The target is a polyketide cyclase from Streptomycetaceae.

Target sequence: MQWKTRIGVAASPDALWKVVAEVERWPEFIATMRRVEPLDDRELGPGSLVLIAQPRMPVLRWRITEWTPGRSFTWQSTSAGVTTTATHAVAPADGGSALTLGVGQTGFLAPLVGLLTGRQTRRYVEIEAMSTKSRAEESA

Starting binder: MSAEEAREVKREIKRGLADLRRKYRARLGEAADAIYDRFLALAESWDFDEEQREIFLDAFEAYLRRYRQ

This is the structural model for those sequences.
Amino acid sequence: MQWKTRIGVAASPDALWKVVAEVERWPEFIATMRRVEPLDDRELGPGSLVLIAQPRMPVLRWRITEWTPGRSFTWQSTSAGVTTTATHAVAPADGGSALTLGVGQTGFLAPLVGLLTGRQTRRYVEIEAMSTKSRAEESA
Amino acid sequence: MSAEEAREVKREIKRGLADLRRKYRARLGEAADAIYDRFLALAESWDFDEEQREIFLDAFEAYLRRYRQ
């Protein structure tokens, strides 16, 4: 399964990135993020581990695989033979900036997981996108 | 869905997986066990509802029927 969404944000790219990058604060404004906990005693970057708890999902450890300050980051989690990759990108756009969130799944049971949970996954990503937009615009 | 309902559905899924594993083991031998282990791990990781339970068990049986050693 692979799915992506892009929305416009009435805030500068730098303001949007600040909201995106402070992942430990996501539970303050994203209803589907019960817990987001960096597991290392250092700034986030490639190799960093972050624990995330969401409703109706396993508690997962996400490893950052790409970290480009001001622009994007990617992390991956593997559970029960399914690897989920989530991408977060910030770009300039008319009216301020644009947020692009993507999710992809691979592995032995990925087609089945996509069938069973794809609607929930897309819904959670949409909530994340809209909540992040709202938070960034409040700070603008 | 309540935590109690989620536990009930999970028990039903595990029972269904065990029943189907047993049904297909005569033909598939240890391959049925290996496929069962993967589906069981997924079932333990997610809280499915009744509709998802039906889809999940149907998918498991379809996989067992089509499996070639």

Every structure and effect described here is a computed prediction, and no binding was measured.

The first variant carries A34E, in the second helix of a starting binder that the model cannot place reliably on the target. With this swap, the binder is predicted to bind about as before. Its position remains uncertain, so there are no contacts to interpret, and the starting sequence stays as the working design.

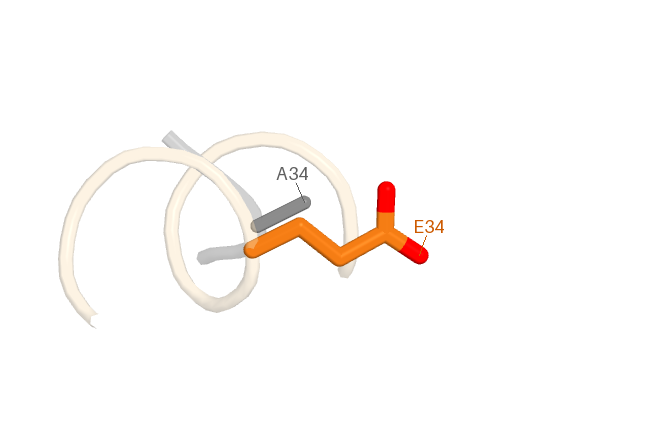
A34E, with no target residue near enough to draw; close-ups show the old side chain in gray, the new one in orange and target residues in blue. Dashes in these pictures mark polar contacts in a single prediction; a bond that most other predictions lack is treated as absent in the text.

M1W replaces the binder's first residue, which has no dependable contacts. The prediction is that it does nothing for binding. A large aromatic group on a probably mobile chain end fails to settle the pose, and M1 stays.

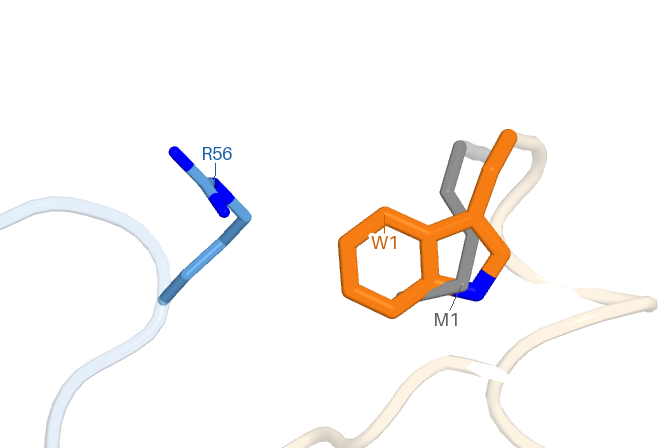
M1W beside target R56.

S45A removes a hydroxyl at the end of the second helix, where the serine has no reliable partner. Predicted binding improves, and the variant becomes the working design. The binder now takes a defined position, with A45 against P58 in a target loop. Alanine probably suits both the helix and the nonpolar proline ring better than serine.

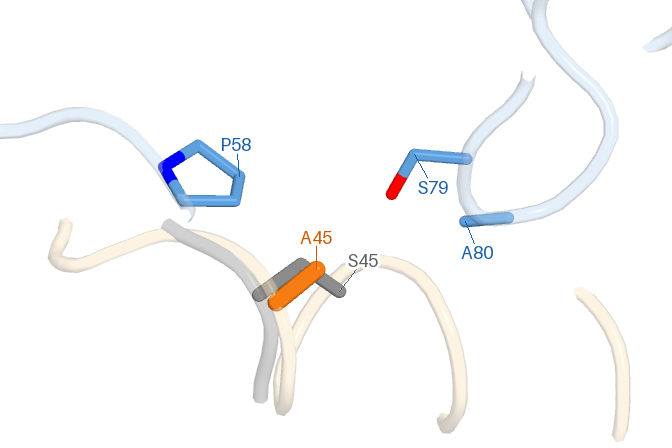
S45A with target P58, S79 and A80.

A41G and L42K change neighbors in the second helix. Both original residues touch target A80, and L42 also reaches L109 and V113. With this pair, the binder is expected to bind far less avidly. The defined pose is lost, and both swaps are dropped. Glycine may loosen the helix and lysine may bring charge into a greasy patch, but their effects cannot be separated.

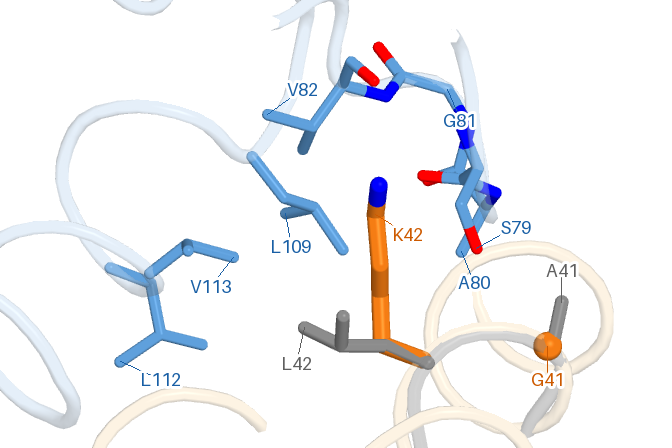
L42K and A41G laid onto the earlier pose, with target S79, A80, G81, V82, L109, L112 and V113.

R38K alters a second-helix residue lying against target F108. The model predicts no real effect on binding. Lysine keeps the contact, presumably because either long side chain can lay its methylene groups along the ring. The working design retains R38.

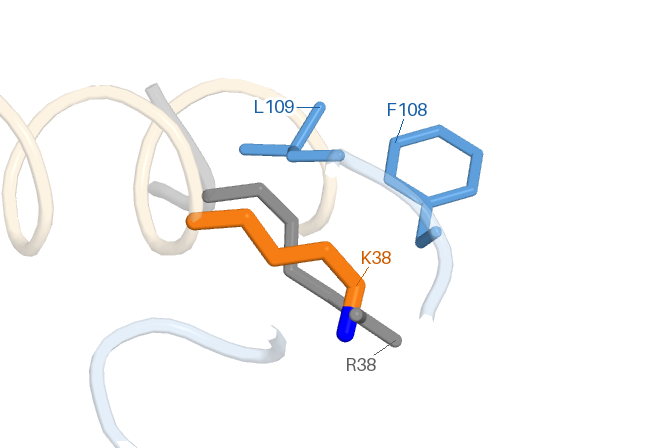
R38K with target F108 and L109.

R22A shortens a first-helix residue that has no lasting contact with the target. Predicted binding is essentially unchanged. Alanine makes no contact either, as expected away from the interface, and the swap is set aside.

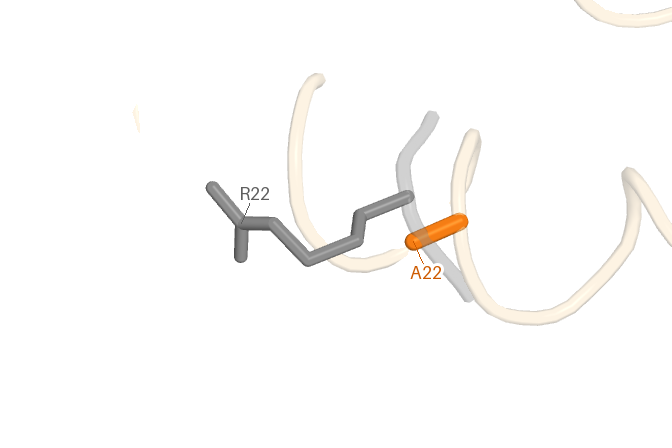
R22A, with no target residue near enough to draw.

W46V lies in the loop after the second helix, where tryptophan touches target M57, P58 and T117. With valine, the binder is predicted to bind much less avidly. It no longer has a reliable position, which suggests that the broad indole is an anchor bridging a target loop and helix, a span too wide for valine. W46 stays.

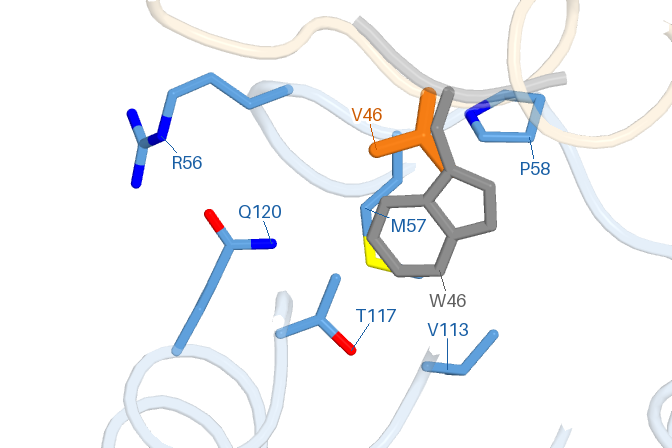
W46V with target R56, M57, P58, V113, T117 and Q120.

F39I and A59I come together. F39, in the second helix, meets target L109 and L112, while A59, in the third, meets L112. The prediction is reduced binding. The pose becomes uncertain, and neither swap is kept. Losing the ring could leave a gap, or enlarging the alanine could crowd L112.

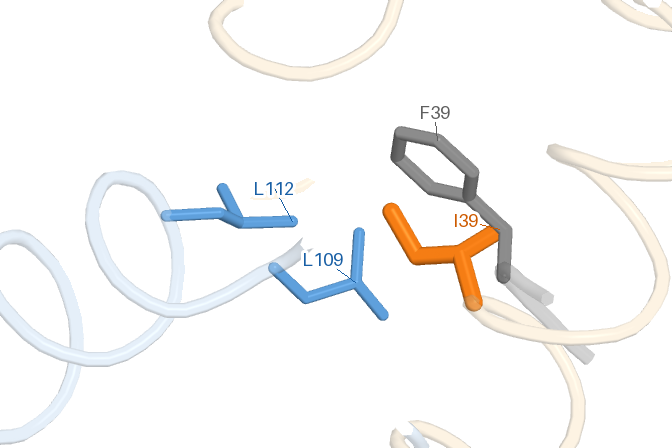
F39I with target L109 and L112.

L42V trims the leucine that touches target A80, L109 and V113. Predicted binding improves on the working design, and the swap is adopted. Valine keeps L109 and V113 but releases A80. Binder W46 trades M57 and T117 for S79, V82 and V113, and A45 leaves P58. The smaller hydrophobic side chain may let the tryptophan settle more snugly.

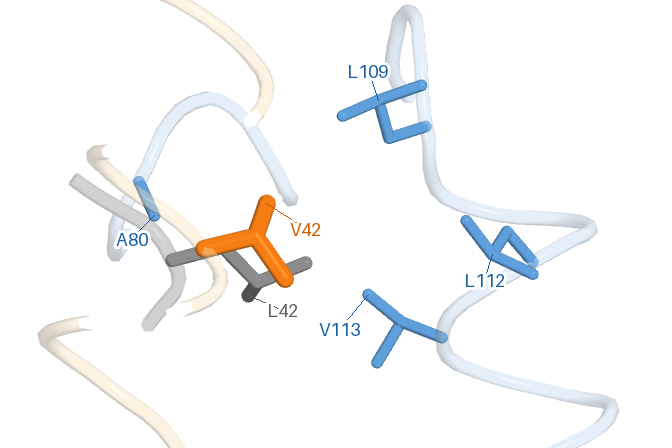
L42V with target A80, L109, L112 and V113.

F48L changes a binder loop residue resting on L116 in the target helix. With leucine here, the binder is predicted to bind less avidly. The L116 contact survives and binder W46 regains T117, so the contacts alone do not explain the decline. The ring may simply cover L116 more fully, and F48 is retained.

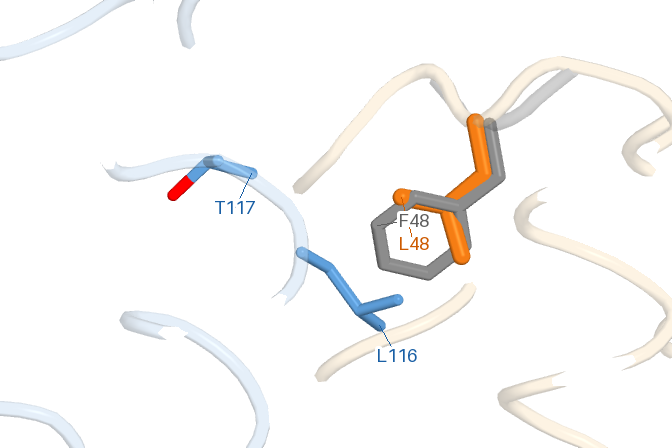
F48L with target L116 and T117.

R38N and I55K alter the arginine against target F108 and a third-helix isoleucine against target L116. The model predicts sharply reduced binding. Both contacts persist, but binder W46 slips from S79 and V82 back to M57 and T117. A short amide and a charged amine are plausibly poor partners for these nonpolar residues, though either could be responsible. Both swaps are discarded.

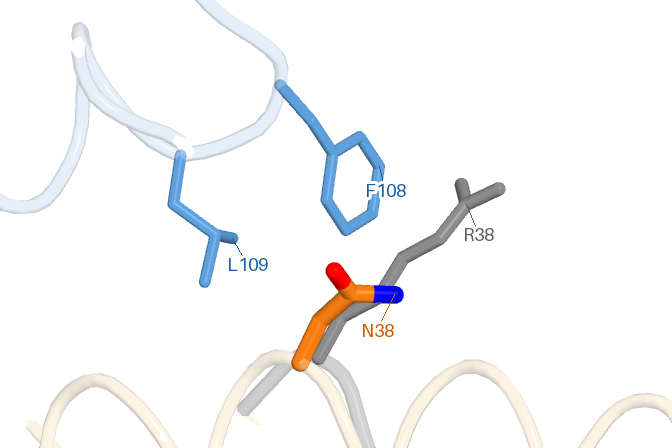
R38N with target F108 and L109.

R38K returns, now with D58R, which replaces a third-helix aspartate that has no regular target partner. Predicted binding is stronger, and both swaps enter the working design. K38 stays on target F108, binder R58 finds no partner, and A45 recovers target P58. The earlier neutrality of R38K hints at an indirect effect of D58R, but the background has changed and that swap is never tested alone.

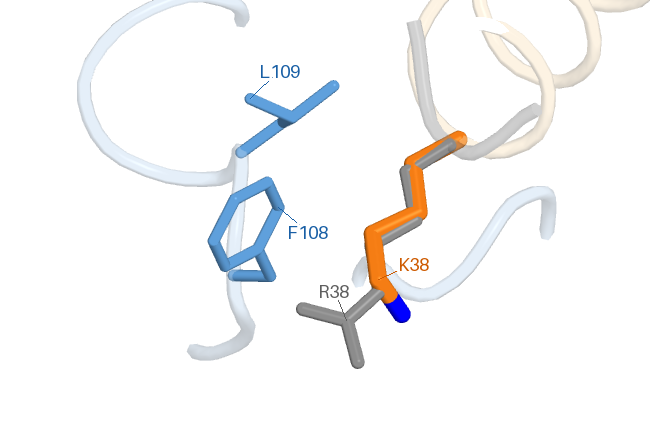
R38K with target F108 and L109.

I35L changes a second-helix residue that makes no consistent target contact. With leucine, the binder is expected to bind more avidly. L35 reaches target F108, and binder Y63 gains L109. Branching one carbon farther from the backbone probably brings the side chain up to the ring and also suits the helix. The swap is carried forward.

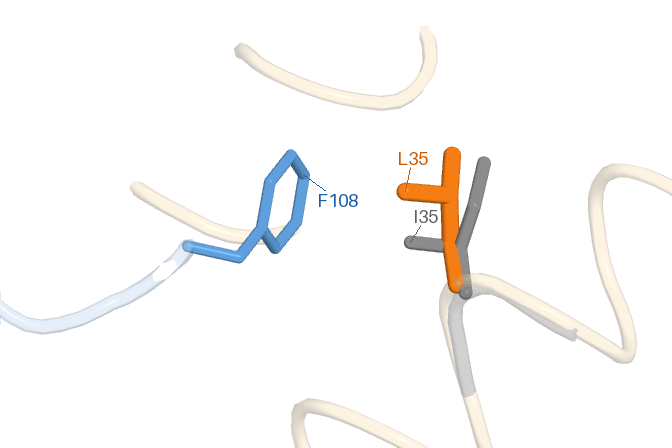
I35L with target F108.

F39Y and A43G both fall in the second helix, where F39 touches target L109 and L112 and A43 has no lasting partner. The prediction is enhanced binding, and both are kept. Y39 preserves the two leucine contacts, G43 adds none, and binder Y63 loses L109. These contacts neither explain the gain nor show which swap supplies it.

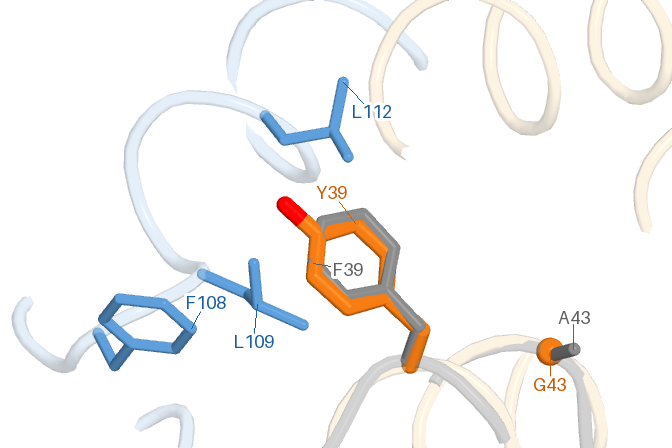
F39Y and A43G with target F108, L109 and L112.

M1D and D47F replace binder loop residues near target R56, which M1 only grazes and D47 rests against. Predicted binding is about level with the working design. D1 has no persistent contact, while F47 touches both R56 and M57. Added nonpolar contact might offset the lost charge pairing at position 47, but neither swap is adopted.

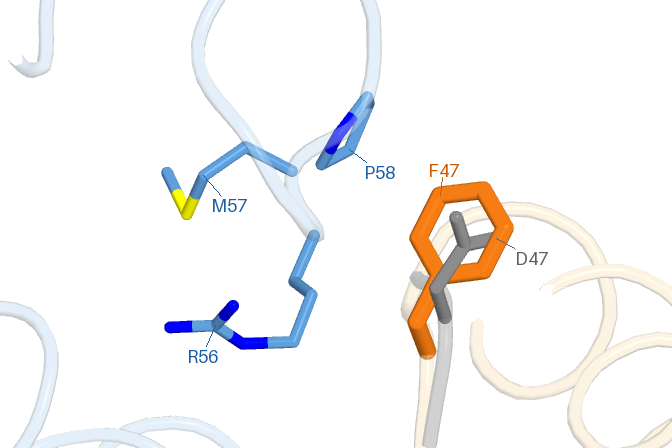
D47F with target R56, M57 and P58.

A45L accompanies Q52E. A45 brushes target M57, P58, S79 and A80, while Q52, in the third helix, touches target L116 and hydrogen-bonds to its backbone and to R56. With this pair, the binder is predicted to bind less avidly. L45 presses on P58 and S79, and E52 still touches L116 but loses both hydrogen bonds. Glutamate lacks glutamine's amide donor, a plausible cause, although crowding by leucine is also possible. Both are dropped.

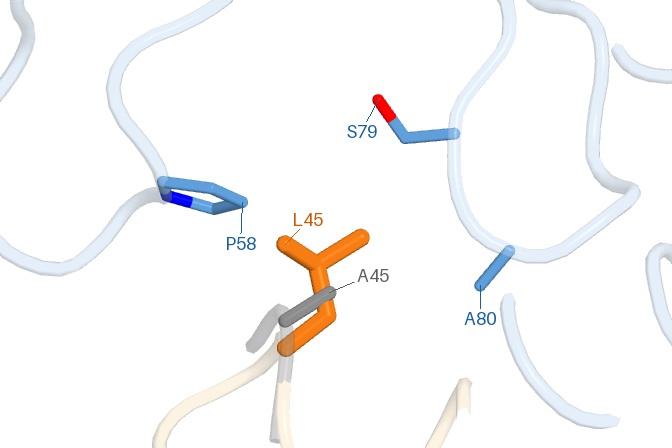
A45L with target P58, S79 and A80.

K38W puts an indole in place of the lysine lying along target F108. The model predicts a large loss of binding. The binder's position becomes uncertain, suggesting that a site which accepts flexible arginine or lysine cannot accommodate a wide, rigid ring. K38 stays.

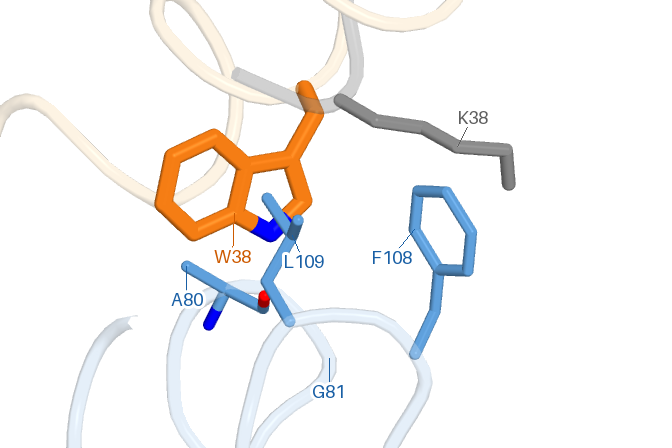
K38W laid onto the earlier pose, with target A80, G81, F108 and L109.

D49A removes a binder loop carboxylate that only skims target R56. Predicted binding is little changed. Alanine loses that glancing contact and binder Y39 picks up F108. The aspartate seems to contribute little, though the working design keeps it.

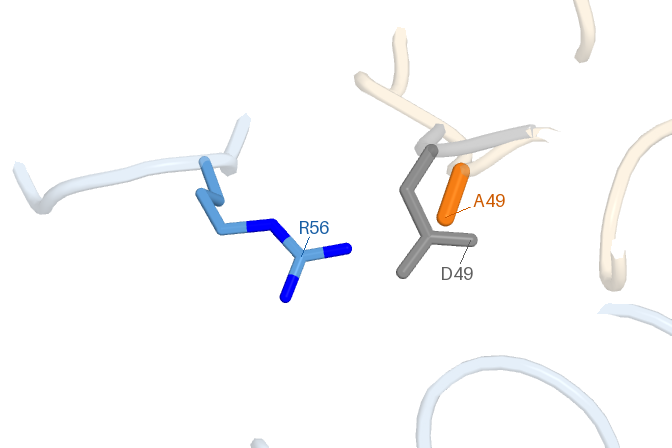
D49A with target R56.

D47E lengthens the acidic loop residue resting against target R56. With glutamate, the binder is expected to bind about as before. The charge and contact are both preserved, which fits a tolerant position at the edge of the interface. D47 remains.

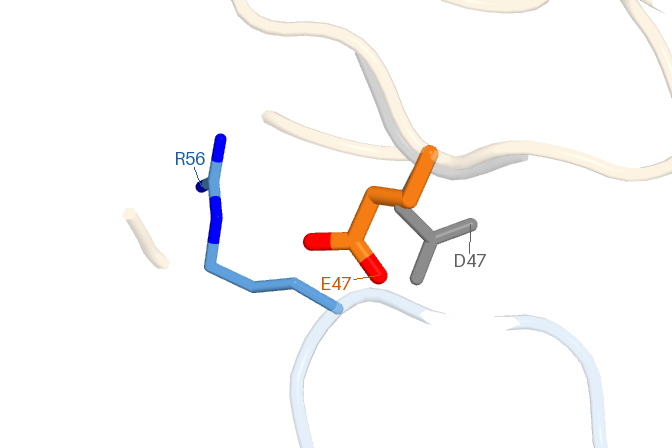
D47E with target R56.

The best design overall carries I35L, R38K, F39Y, L42V, A43G, S45A and D58R. It is predicted to bind far better than the starting binder, with a confidently modelled interface.

Final binder: MSAEEAREVKREIKRGLADLRRKYRARLGEAADALYDKYLAVGEAWDFDEEQREIFLRAFEAYLRRYRQ

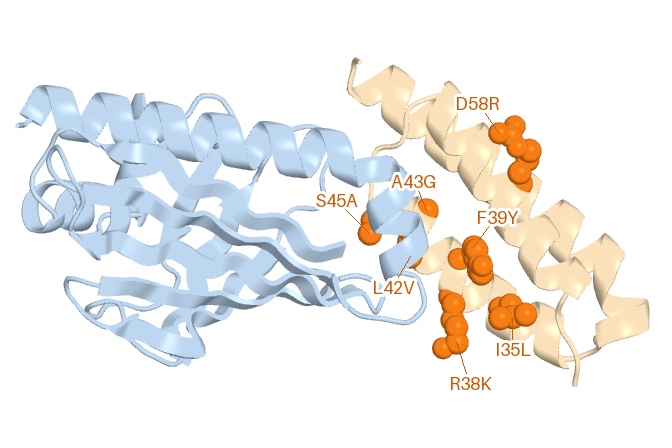
The whole final complex, with the target in pale blue, the binder in pale orange and side chains that differ from the start as orange spheres.

The predictions favor a binder that covers the target's hydrophobic stretch from F108 to L116 with closely fitted side chains. Target F108 takes the binder's L35, Y63 and a long, flexible residue at 38. Target L109, L112 and V113 are served by an aromatic ring at 39, a compact valine at 42 and a small alanine at 59. Around target L116 sit the binder's nonpolar F48, I55 and F56, together with Q52, whose amide supplies hydrogen bonds to that residue's backbone and to target R56. The binder's W46 appears to anchor the interface at target P58, V82 and V113, with alanine preferred to serine at 45 and A41 resting on target A80.

The predictions argue against shrinking W46 or F48 and against tryptophan at 38. Less certainly, since these swaps came in pairs, they disfavor lysine at 42 or 55, asparagine at 38, glycine at 41, isoleucine at 39 or 59, leucine at 45 and glutamate at 52. Binder positions 1, 22, 47 and 49 tolerate the swaps tried, with no predicted gain.